Designing a minibinder for a phage head-tail adaptor

The binder covers a mixed surface on its target, a phage head-tail adaptor from Bacillota. A loop at the start of the target chain offers an isoleucine and exposed backbone, while neighbouring strands present two tryptophans and an arginine.

The target, possibly one domain of the full protein: MKIGKMDKRIILQKPELISDGAGGYKPAGANKFVDAGTVWAEFKTPKFSTQEVAGAVASVGIREIKIWYRADVVKGWRVLYGSDKLSVNHVYHIGRNETFLVVKEMVK

The starting binder, a helical protein of 86 residues: HLLSPAEFDRYAERNARDDPAAAEALRELHELSRAGRLDRASVRRIARRFLRNVKDGSKVDPFRDFLDDYLGLDPVAIFKEVEAEQ

Computed backbone of the complex, before any changes:
């Protein structure tokens, strides 16, 4: 793995959870997160897909972020990069060396 | 800016306790910096030795954080230079 390509510093955040009243948990709110670490990352080239929203066509940005392996990050976490907030939609690993975060890049 | 010896000990314990190569690299950077003797050649030498000997990739981020946060150095540039030498 080329460390010099991991040139972005990001903050990982996990959702703050509260009881859902039925023995499970739900996020405490849309902006209720706790910091779970600052790490160095490589931002992969974003992919864009076309979606129909309320009868109109919209572009949705999707990208992968590579970090050193960690087992704790899952769907529902958030990435902060400067003023950008990215939702983690999927997580996968390559061996025990690399973790890839599939994030949704919000356009407007 | 510069960590006290006690602050450094806590940083190294949190970030390098299970990896002697990571702990040695941080300590050498810290000691040279406190002595006013840290230069680019020393940083590159220490980073090369760290990369050669580190057991656990998770120690790379704390090492890069130390360069940035406590030494005011650009760890992206440093590691690109070291990797280009390889």
């Amino acid at each position: 793995m080329k460390i010099g390509k991991m040139d972005k510093r990001i903050i990982l955040q996990k959702p703050e959870l509260i009881s859902d009243g039925a023995g499970g948990y739900k996020p405490a709110g849309a902006n209720k997160f706790v910091d779970a670490g600052t790490v160095w990352a490589e931002f992969k080239t974003p992919k864009f897909s076309t979606q129909e929203v309320a009868g109109a066509v919209a572009s949705v940005g999707i990208r992968e972020i590579k970090i050193w392996y960690r087992a704790d990050v899952v769907k529902g976490w958030r990435v902060l990069y400067g003023s950008d907030k990215l939702s983690v939609n999927h997580v996968y690993h390559i061996g025990r060396n690399e973790t890839f975060l599939v994030v949704k890049e919000m356009v407007k | 800016h510069l960590l006290s010896p006690a602050e450094f000990d806590r940083y190294a314990e949190r970030n390098a306790r299970d990896d002697p190569a990571a702990a040695e690299a941080l300590r050498e950077l810290h000691e040279l910096s406190r002595a006013g003797r840290l230069d680019r050649a020393s940083v590159r030498r220490i980073a090369r030795r760290f990369l050669r000997n580190v057991k656990d990739g998770s120690k790379v981020d704390p090492f890069r954080d130390f360069l940035d946060d406590y030494l005011g150095l650009d760890p992206v540039a440093i590691f690109k230079e070291v990797e280009a030498e390889q």

Every structure and binding effect here is computed, and nothing has been measured. All substitutions are in the binder. Each variant is built on and compared with the current lead, the best design so far, and its substitutions are kept only if it takes over.

What happens with glutamate in place of Asp65 in helix 4 and methionine in place of Lys80 in helix 5? Computed binding goes down. Asp65 forms a salt bridge with target Arg9 and a hydrogen bond to target Trp40, while Lys80 rests against target Gly4. The variant cannot be placed reliably, and either substitution could be responsible.

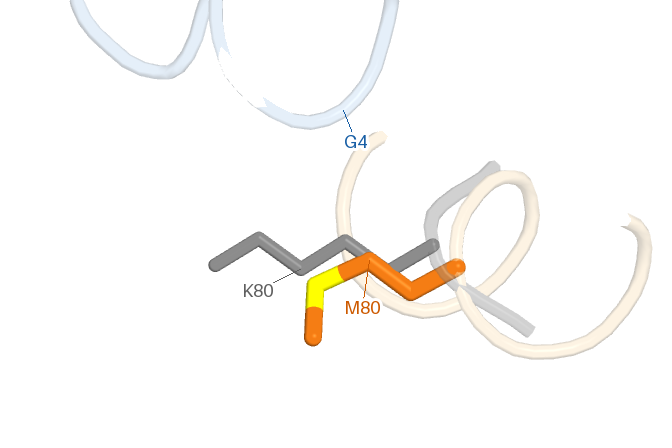
Methionine (orange) in place of Lys80 (gray) near target Gly4 (blue), with the variant laid onto the earlier pose. In every panel, a dashed line is a polar contact in that particular model; some don't hold up in repeat predictions, and the text doesn't count them.

How does the binder fare with glutamine in place of Arg34 and glutamate in place of Asp69? The pair is predicted to be damaging. Arg34, in helix 2, has no lasting target contact, whereas Asp69, in helix 4, pairs with target Arg9. A longer acid might fit that pairing poorly, but the pose is uncertain and the two effects cannot be separated.

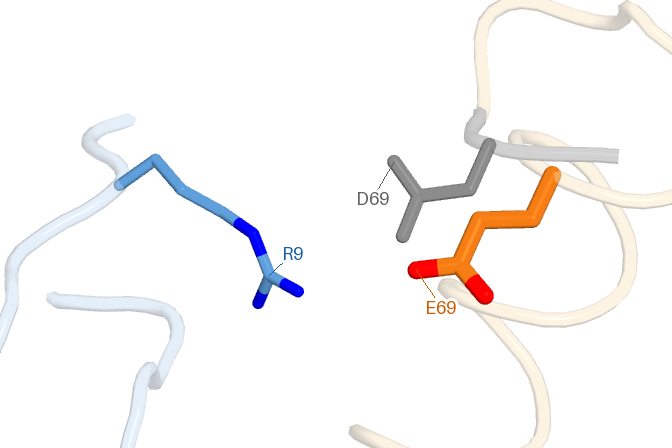
Glutamate in place of Asp69, with target Arg9.

What about isoleucine in place of Asp61 and tyrosine in place of Phe79? The modelled interface deteriorates. Asp61, in helix 4, lies against target Val39 and Trp40, and Phe79, in helix 5, meets target Ile3. Branching at one site or a hydroxyl at the other could disturb the fit, though no dependable pose shows this.

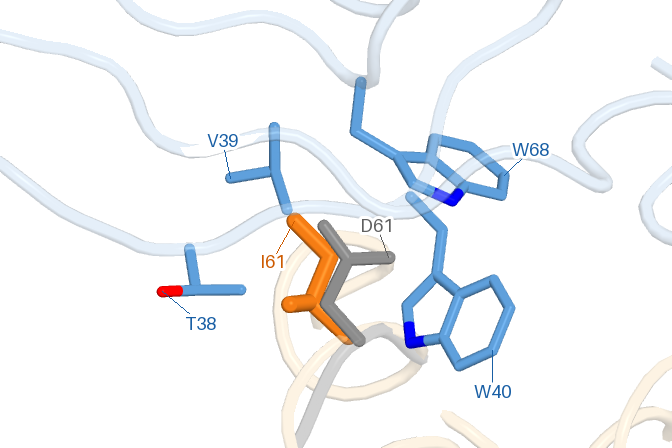
Isoleucine in place of Asp61, overlaid on the earlier pose near target Val39 and Trp40.

Does threonine in place of Asp61, alone, make a difference? It is predicted to destabilize the complex. The new contacts are uncertain, but the site beside target Val39 and Trp40 seems to prefer aspartate's charge or shape to a neutral side chain that branches near the backbone.

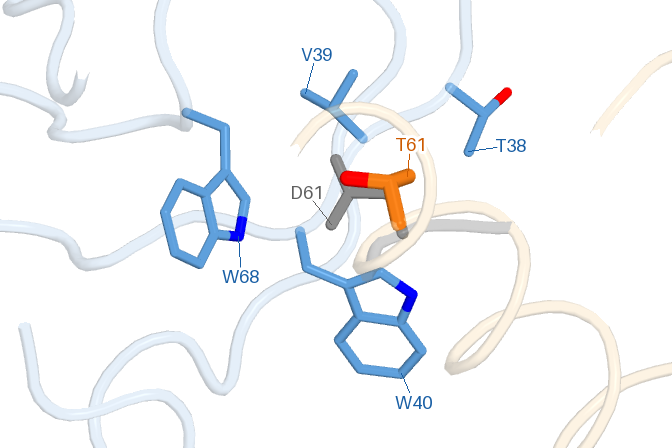
Threonine in place of Asp61, overlaid on the earlier pose near target Val39 and Trp40.

In helix 3, what follows from alanine in place of Leu51? It is predicted to be tolerated, and the current lead stays. Leucine sits against target Ile3, while alanine only grazes target Met1 and Ile3. Helix 4 loses contacts with target Trp40 and Arg9, but binder Phe50, Val54 and Gly57 reach target Ile3, Met1 and Arg96 respectively, perhaps compensating.

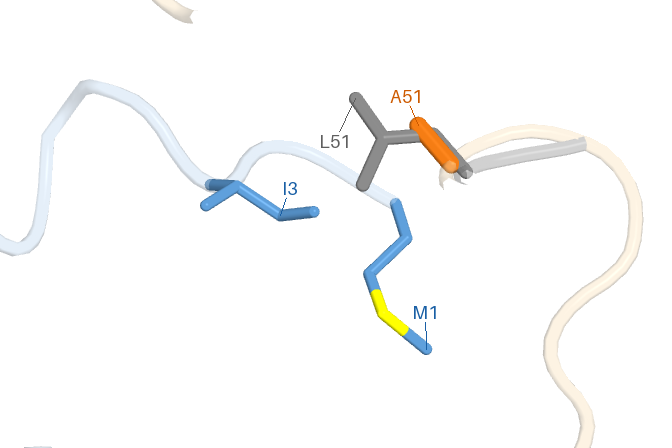
Alanine in place of Leu51 near target Met1 and Ile3, with the old binder laid onto the new pose.

What comes of asparagine in place of Asp68 together with glutamate in place of Asp69? Computed binding drops. Both aspartates form salt bridges from helix 4 to target Arg9. Neutralizing one and lengthening the other may upset that arrangement, although no trustworthy pose emerges.

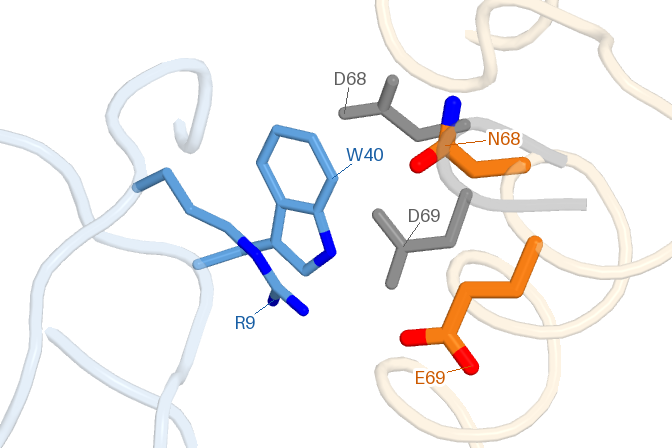
Asparagine in place of Asp68 and glutamate in place of Asp69, with target Arg9 and Trp40.

How does helix 4 take glycine in place of Val60? The substitution is predicted to be damaging. Valine touches target Ile3 and Trp68. Glycine has no side chain and tends to loosen helices, either of which could matter in this design, but its placement is unresolved.

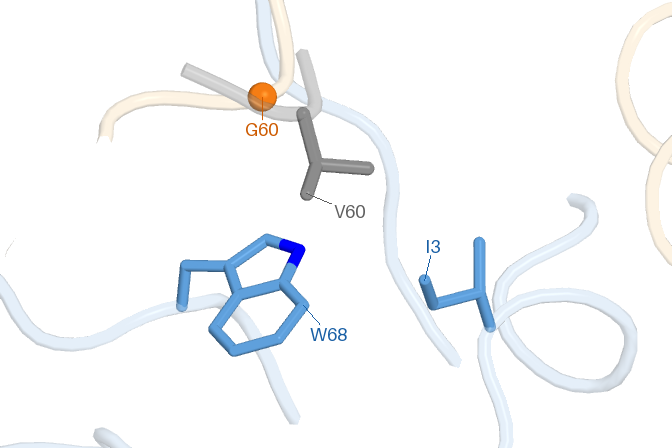
Glycine in place of Val60, overlaid on the earlier pose near target Ile3 and Trp68.

And glutamate in place of Leu51? The modelled interface deteriorates, leaving no reliable pose. Since alanine is tolerated here, losing leucine's bulk is an unlikely explanation. More plausibly, a charge is costly beside the nonpolar Ile3 of the target.

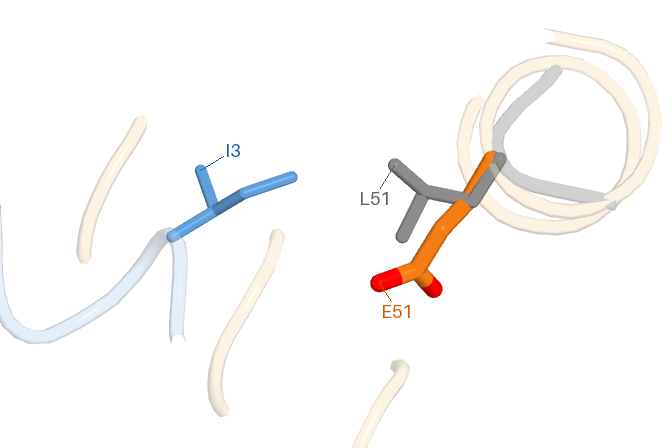
Glutamate in place of Leu51, overlaid on the earlier pose near target Ile3.

What does arginine in place of Lys80 do? Computed binding goes up, and this variant becomes the current lead. Lysine simply rests on target Gly4. Arginine keeps that contact, hydrogen-bonds to the same glycine's backbone and forms a salt bridge with target Asp7. The charge is unchanged, so the benefit probably comes from the broad guanidinium group, which can engage both partners at once.

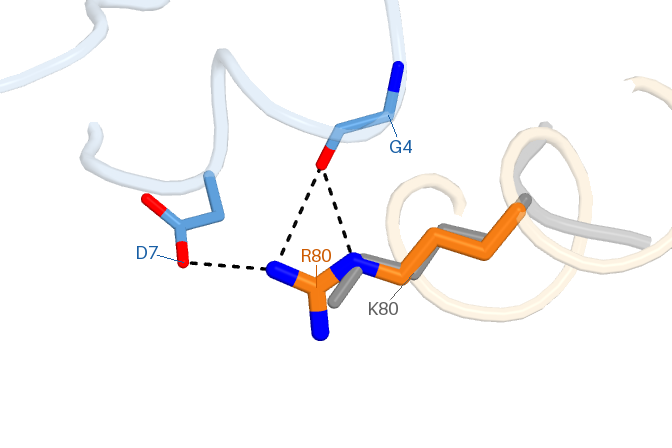
Arginine in place of Lys80, with target Gly4 and Asp7.

How does histidine in place of Arg80 compare? It is predicted to destabilize the complex severely. Histidine is shorter and usually neutral, so it probably cannot reproduce arginine's bonds to target Gly4 and Asp7, though its own contacts cannot be assigned.

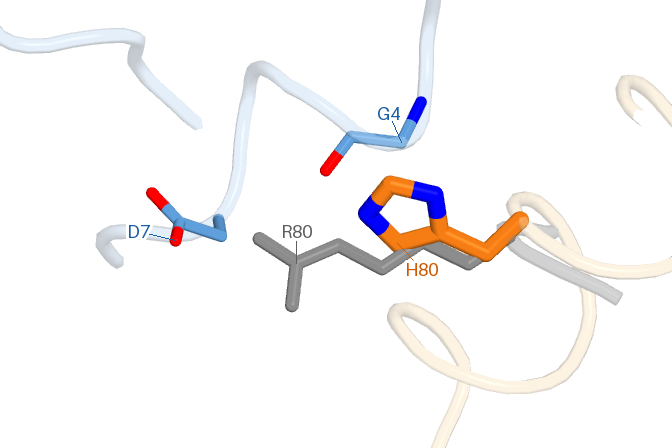
Histidine in place of Arg80, with target Gly4 and Asp7.

Also in helix 5, what is the effect of serine in place of Val76? Computed binding falls. Valine nestles against target Asp7 and Trp40. The variant's pose is unsettled, but a small polar side chain would presumably cover the tryptophan ring less well.

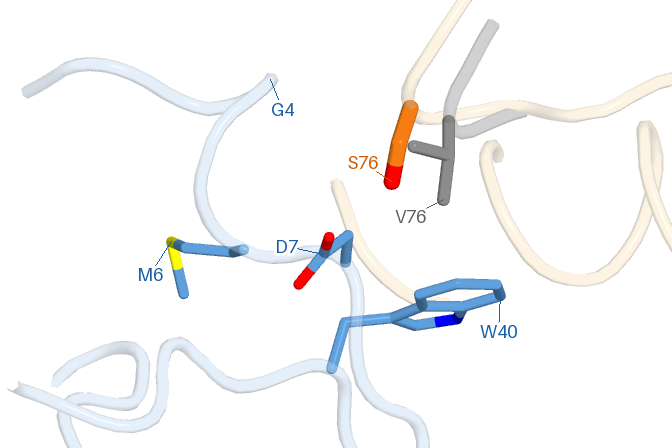
Serine in place of Val76, with target Gly4, Met6, Asp7 and Trp40.

What happens with methionine in place of Arg64 and glutamate in place of Asp68? The modelled interface improves, and both join Arg80 in the current lead. Methionine keeps arginine's packing against target Ile3 and Trp40 but gives up hydrogen bonds to the backbone of target Ile3 and Met6. Glu68 only brushes target Arg9 and Trp40, and both it and binder Asp69 now lack a salt bridge to that arginine.

Elsewhere, binder Asp61 loses packing, and Asp65 a hydrogen bond, with target Trp40. In exchange, target Arg96 gains a salt bridge from binder Asp56 and a backbone hydrogen bond with Gly57, and binder Val76 reaches target Gly4. The binder seems to settle differently, and neither substitution can take sole credit.

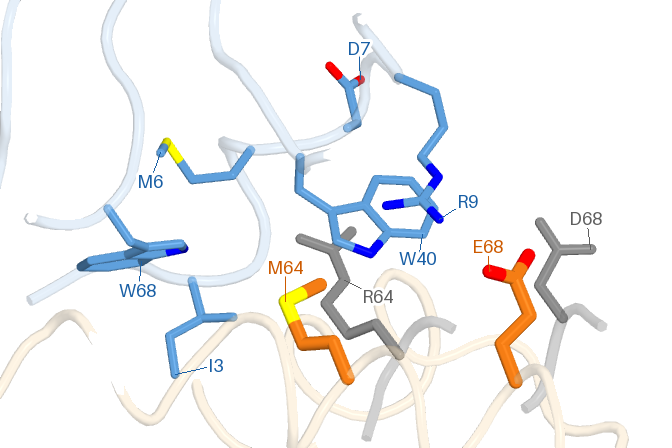
Methionine in place of Arg64 and glutamate in place of Asp68, with target Ile3, Met6, Arg9 and Trp40.

What about methionine in place of Asp61 and asparagine in place of Val76? Together they are predicted to be highly damaging. In the current lead, Asp61 touches target Val39 and hydrogen-bonds to the backbone of target Trp40, while Val76 contacts target Gly4, Asp7 and Trp40. No credible pose results, but each substitution plausibly removes chemistry that suits its site.

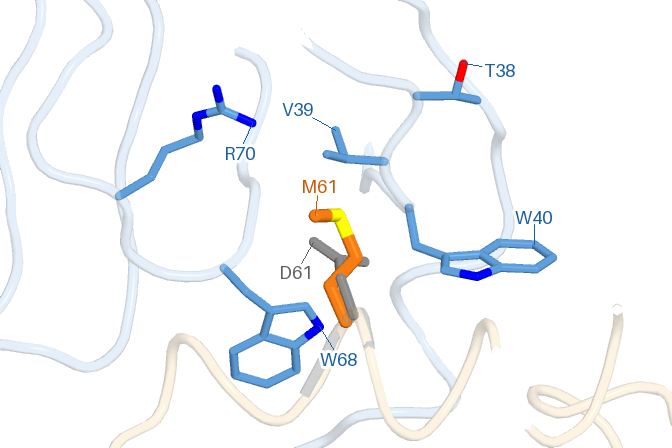
Methionine in place of Asp61, overlaid on the earlier pose near target Val39, Trp40 and Trp68.

What does glycine in place of Val60 do in the current lead? Here it is predicted to be advantageous, and it is carried forward. Valine's packing against target Ile3 and Trp68 dwindles to a glancing touch on the latter. Binder Phe50 now meets that tryptophan, and target Trp40 gains a hydrogen bond from binder Asp65 and packing from Glu68, although binder Asp56 loses its salt bridge to target Arg96. Removing the side chain may let this binder seat better. The same substitution is damaging in the starting design, so its predicted effect depends on the surrounding sequence.

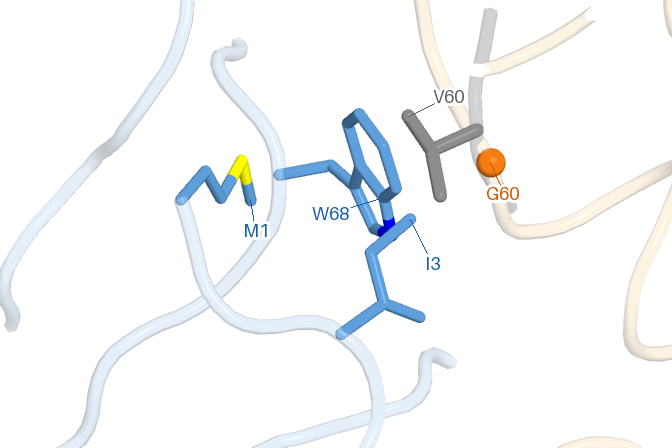
Glycine in place of Val60, with target Met1, Ile3 and Trp68.

How do threonine in place of Asp61 and leucine in place of Phe66 fare? Computed binding goes down. Threonine still touches target Val39 but loses aspartate's packing and backbone hydrogen bond with target Trp40. Binder position 66 has no persistent target contact either way. The lost bond is a likely cause, though leucine could also alter the binder's own packing.

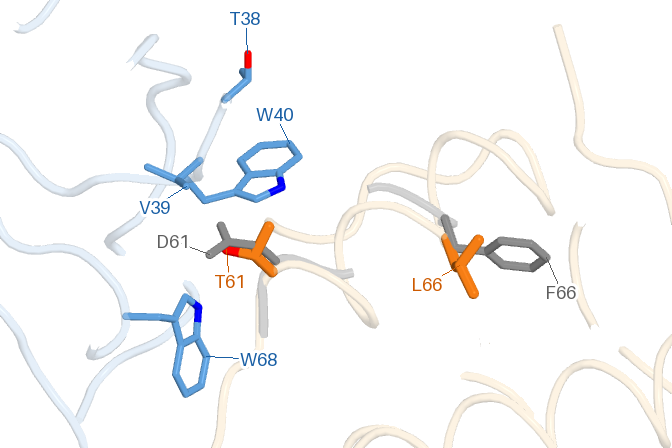
Threonine in place of Asp61 and leucine in place of Phe66, with target Val39 and Trp40.

Near the start of helix 4, what comes of tyrosine in place of Lys59? The modelled interface deteriorates sharply. Lysine skims target Trp68, Tyr69 and Arg70, whereas tyrosine lies against target Trp68, as binder Val54 now does too. These added contacts do not explain the result.

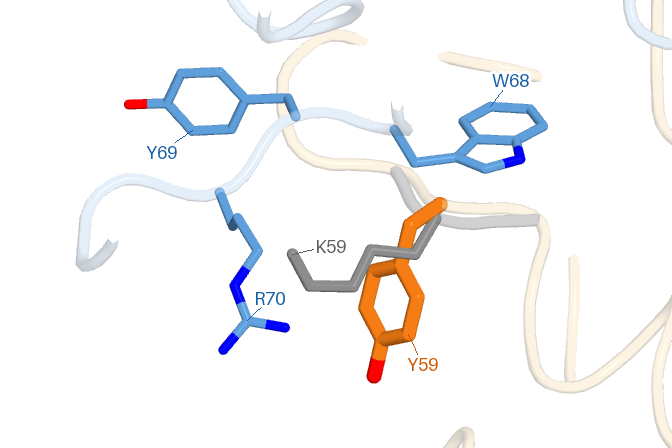
Tyrosine in place of Lys59, with target Trp68, Tyr69 and Arg70.

What follows from lysine in place of Arg80 and threonine in place of Glu83? Computed binding falls steeply. Lysine stays against target Gly4 but loses the backbone hydrogen bond and the salt bridge to target Asp7. Glu83 touches target Lys2 and hydrogen-bonds to the backbone of target Ile3 and Gly4, and the shorter threonine keeps none of this. Together they appear to loosen helix 5 from the target's opening loop.

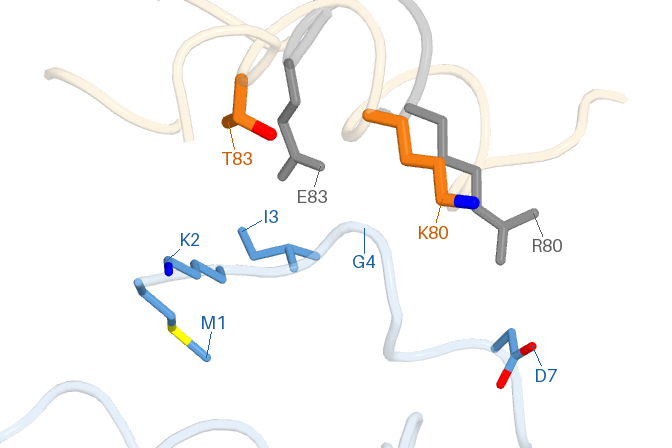
Lysine in place of Arg80 and threonine in place of Glu83, with target Lys2, Ile3, Gly4 and Asp7.

And glutamine in place of Asp56 with phenylalanine in place of Asp61? This variant is predicted to destabilize the complex greatly. Asp56, in a loop, lies against target Arg96, and Asp61 bonds to the backbone of target Trp40. A bulky ring cannot supply that bond, but with two substitutions and no secure pose, the cause remains open.

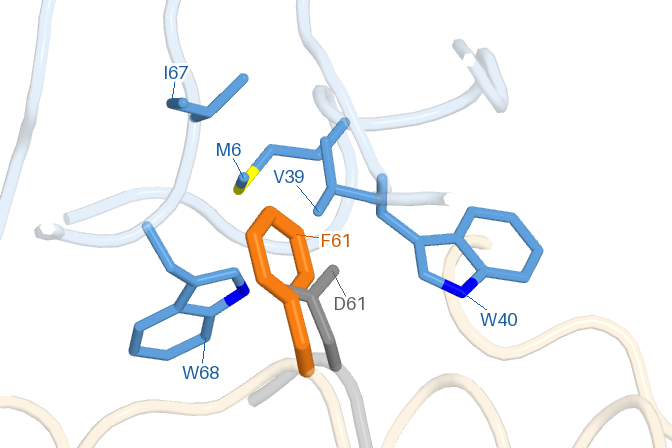
Phenylalanine in place of Asp61, overlaid on the earlier pose near target Val39, Trp40 and Trp68.

What is the effect of alanine in place of Lys59 and histidine in place of Tyr70, both in helix 4? They are predicted to stabilize the complex, and both enter the current lead. Alanine drops lysine's faint contacts, and binder position 70 has no consistent target contact before or after. Binder Asp56, however, now meets target Tyr69 and regains its salt bridge with target Arg96. The benefit looks indirect and could come from either substitution.

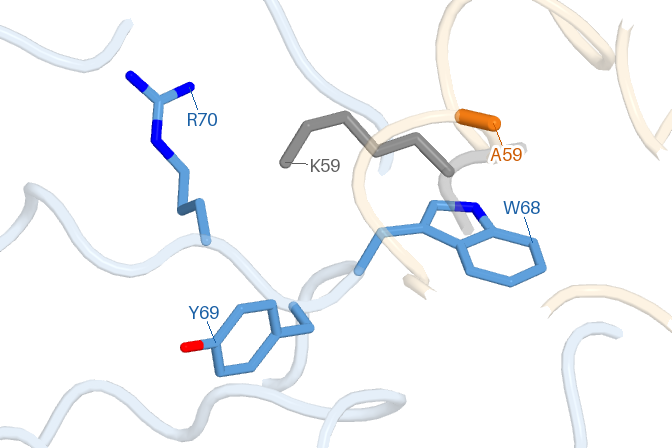
Alanine in place of Lys59, with target Trp68, Tyr69 and Arg70.

This last variant is the best overall, with computed binding far above that of the start. It carries Ala59, Gly60, Met64, Glu68, His70 and Arg80.

Its sequence: HLLSPAEFDRYAERNARDDPAAAEALRELHELSRAGRLDRASVRRIARRFLRNVKDGSAGDPFMDFLEDHLGLDPVAIFREVEAEQ

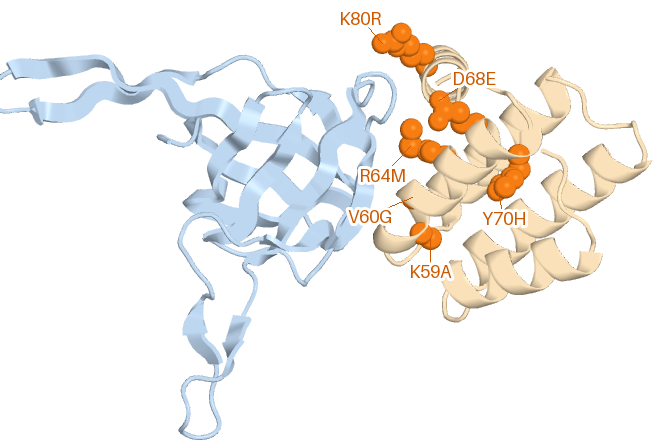
The final complex, with the target pale blue, the binder pale orange and side chains that differ from the start as orange spheres.

What, then, does this target want from a binder? The predictions favor nonpolar cover for target Ile3 and Trp40, supplied by binder Leu51, Met64, Pro75, Val76 and Phe79. Around that patch they favor well-placed polar groups: binder Arg80 and Glu83 holding the backbone of the opening loop, Arg80 also pairing with target Asp7, and binder Asp61 bonding to the backbone of target Trp40. In the final model, binder Asp65 and Glu68 pair with target Arg9, while binder Asp56 and the backbone of Gly57 hold target Arg96.

Within the binder, the predictions disfavor an acid at 51, tyrosine at 59, serine at 76 and histidine at 80, and every variant that replaces Asp61 fares worse. Small residues at 59 and 60 suit the final model, but glycine at 60 is favored only after other substitutions, so it needs checking in each new setting.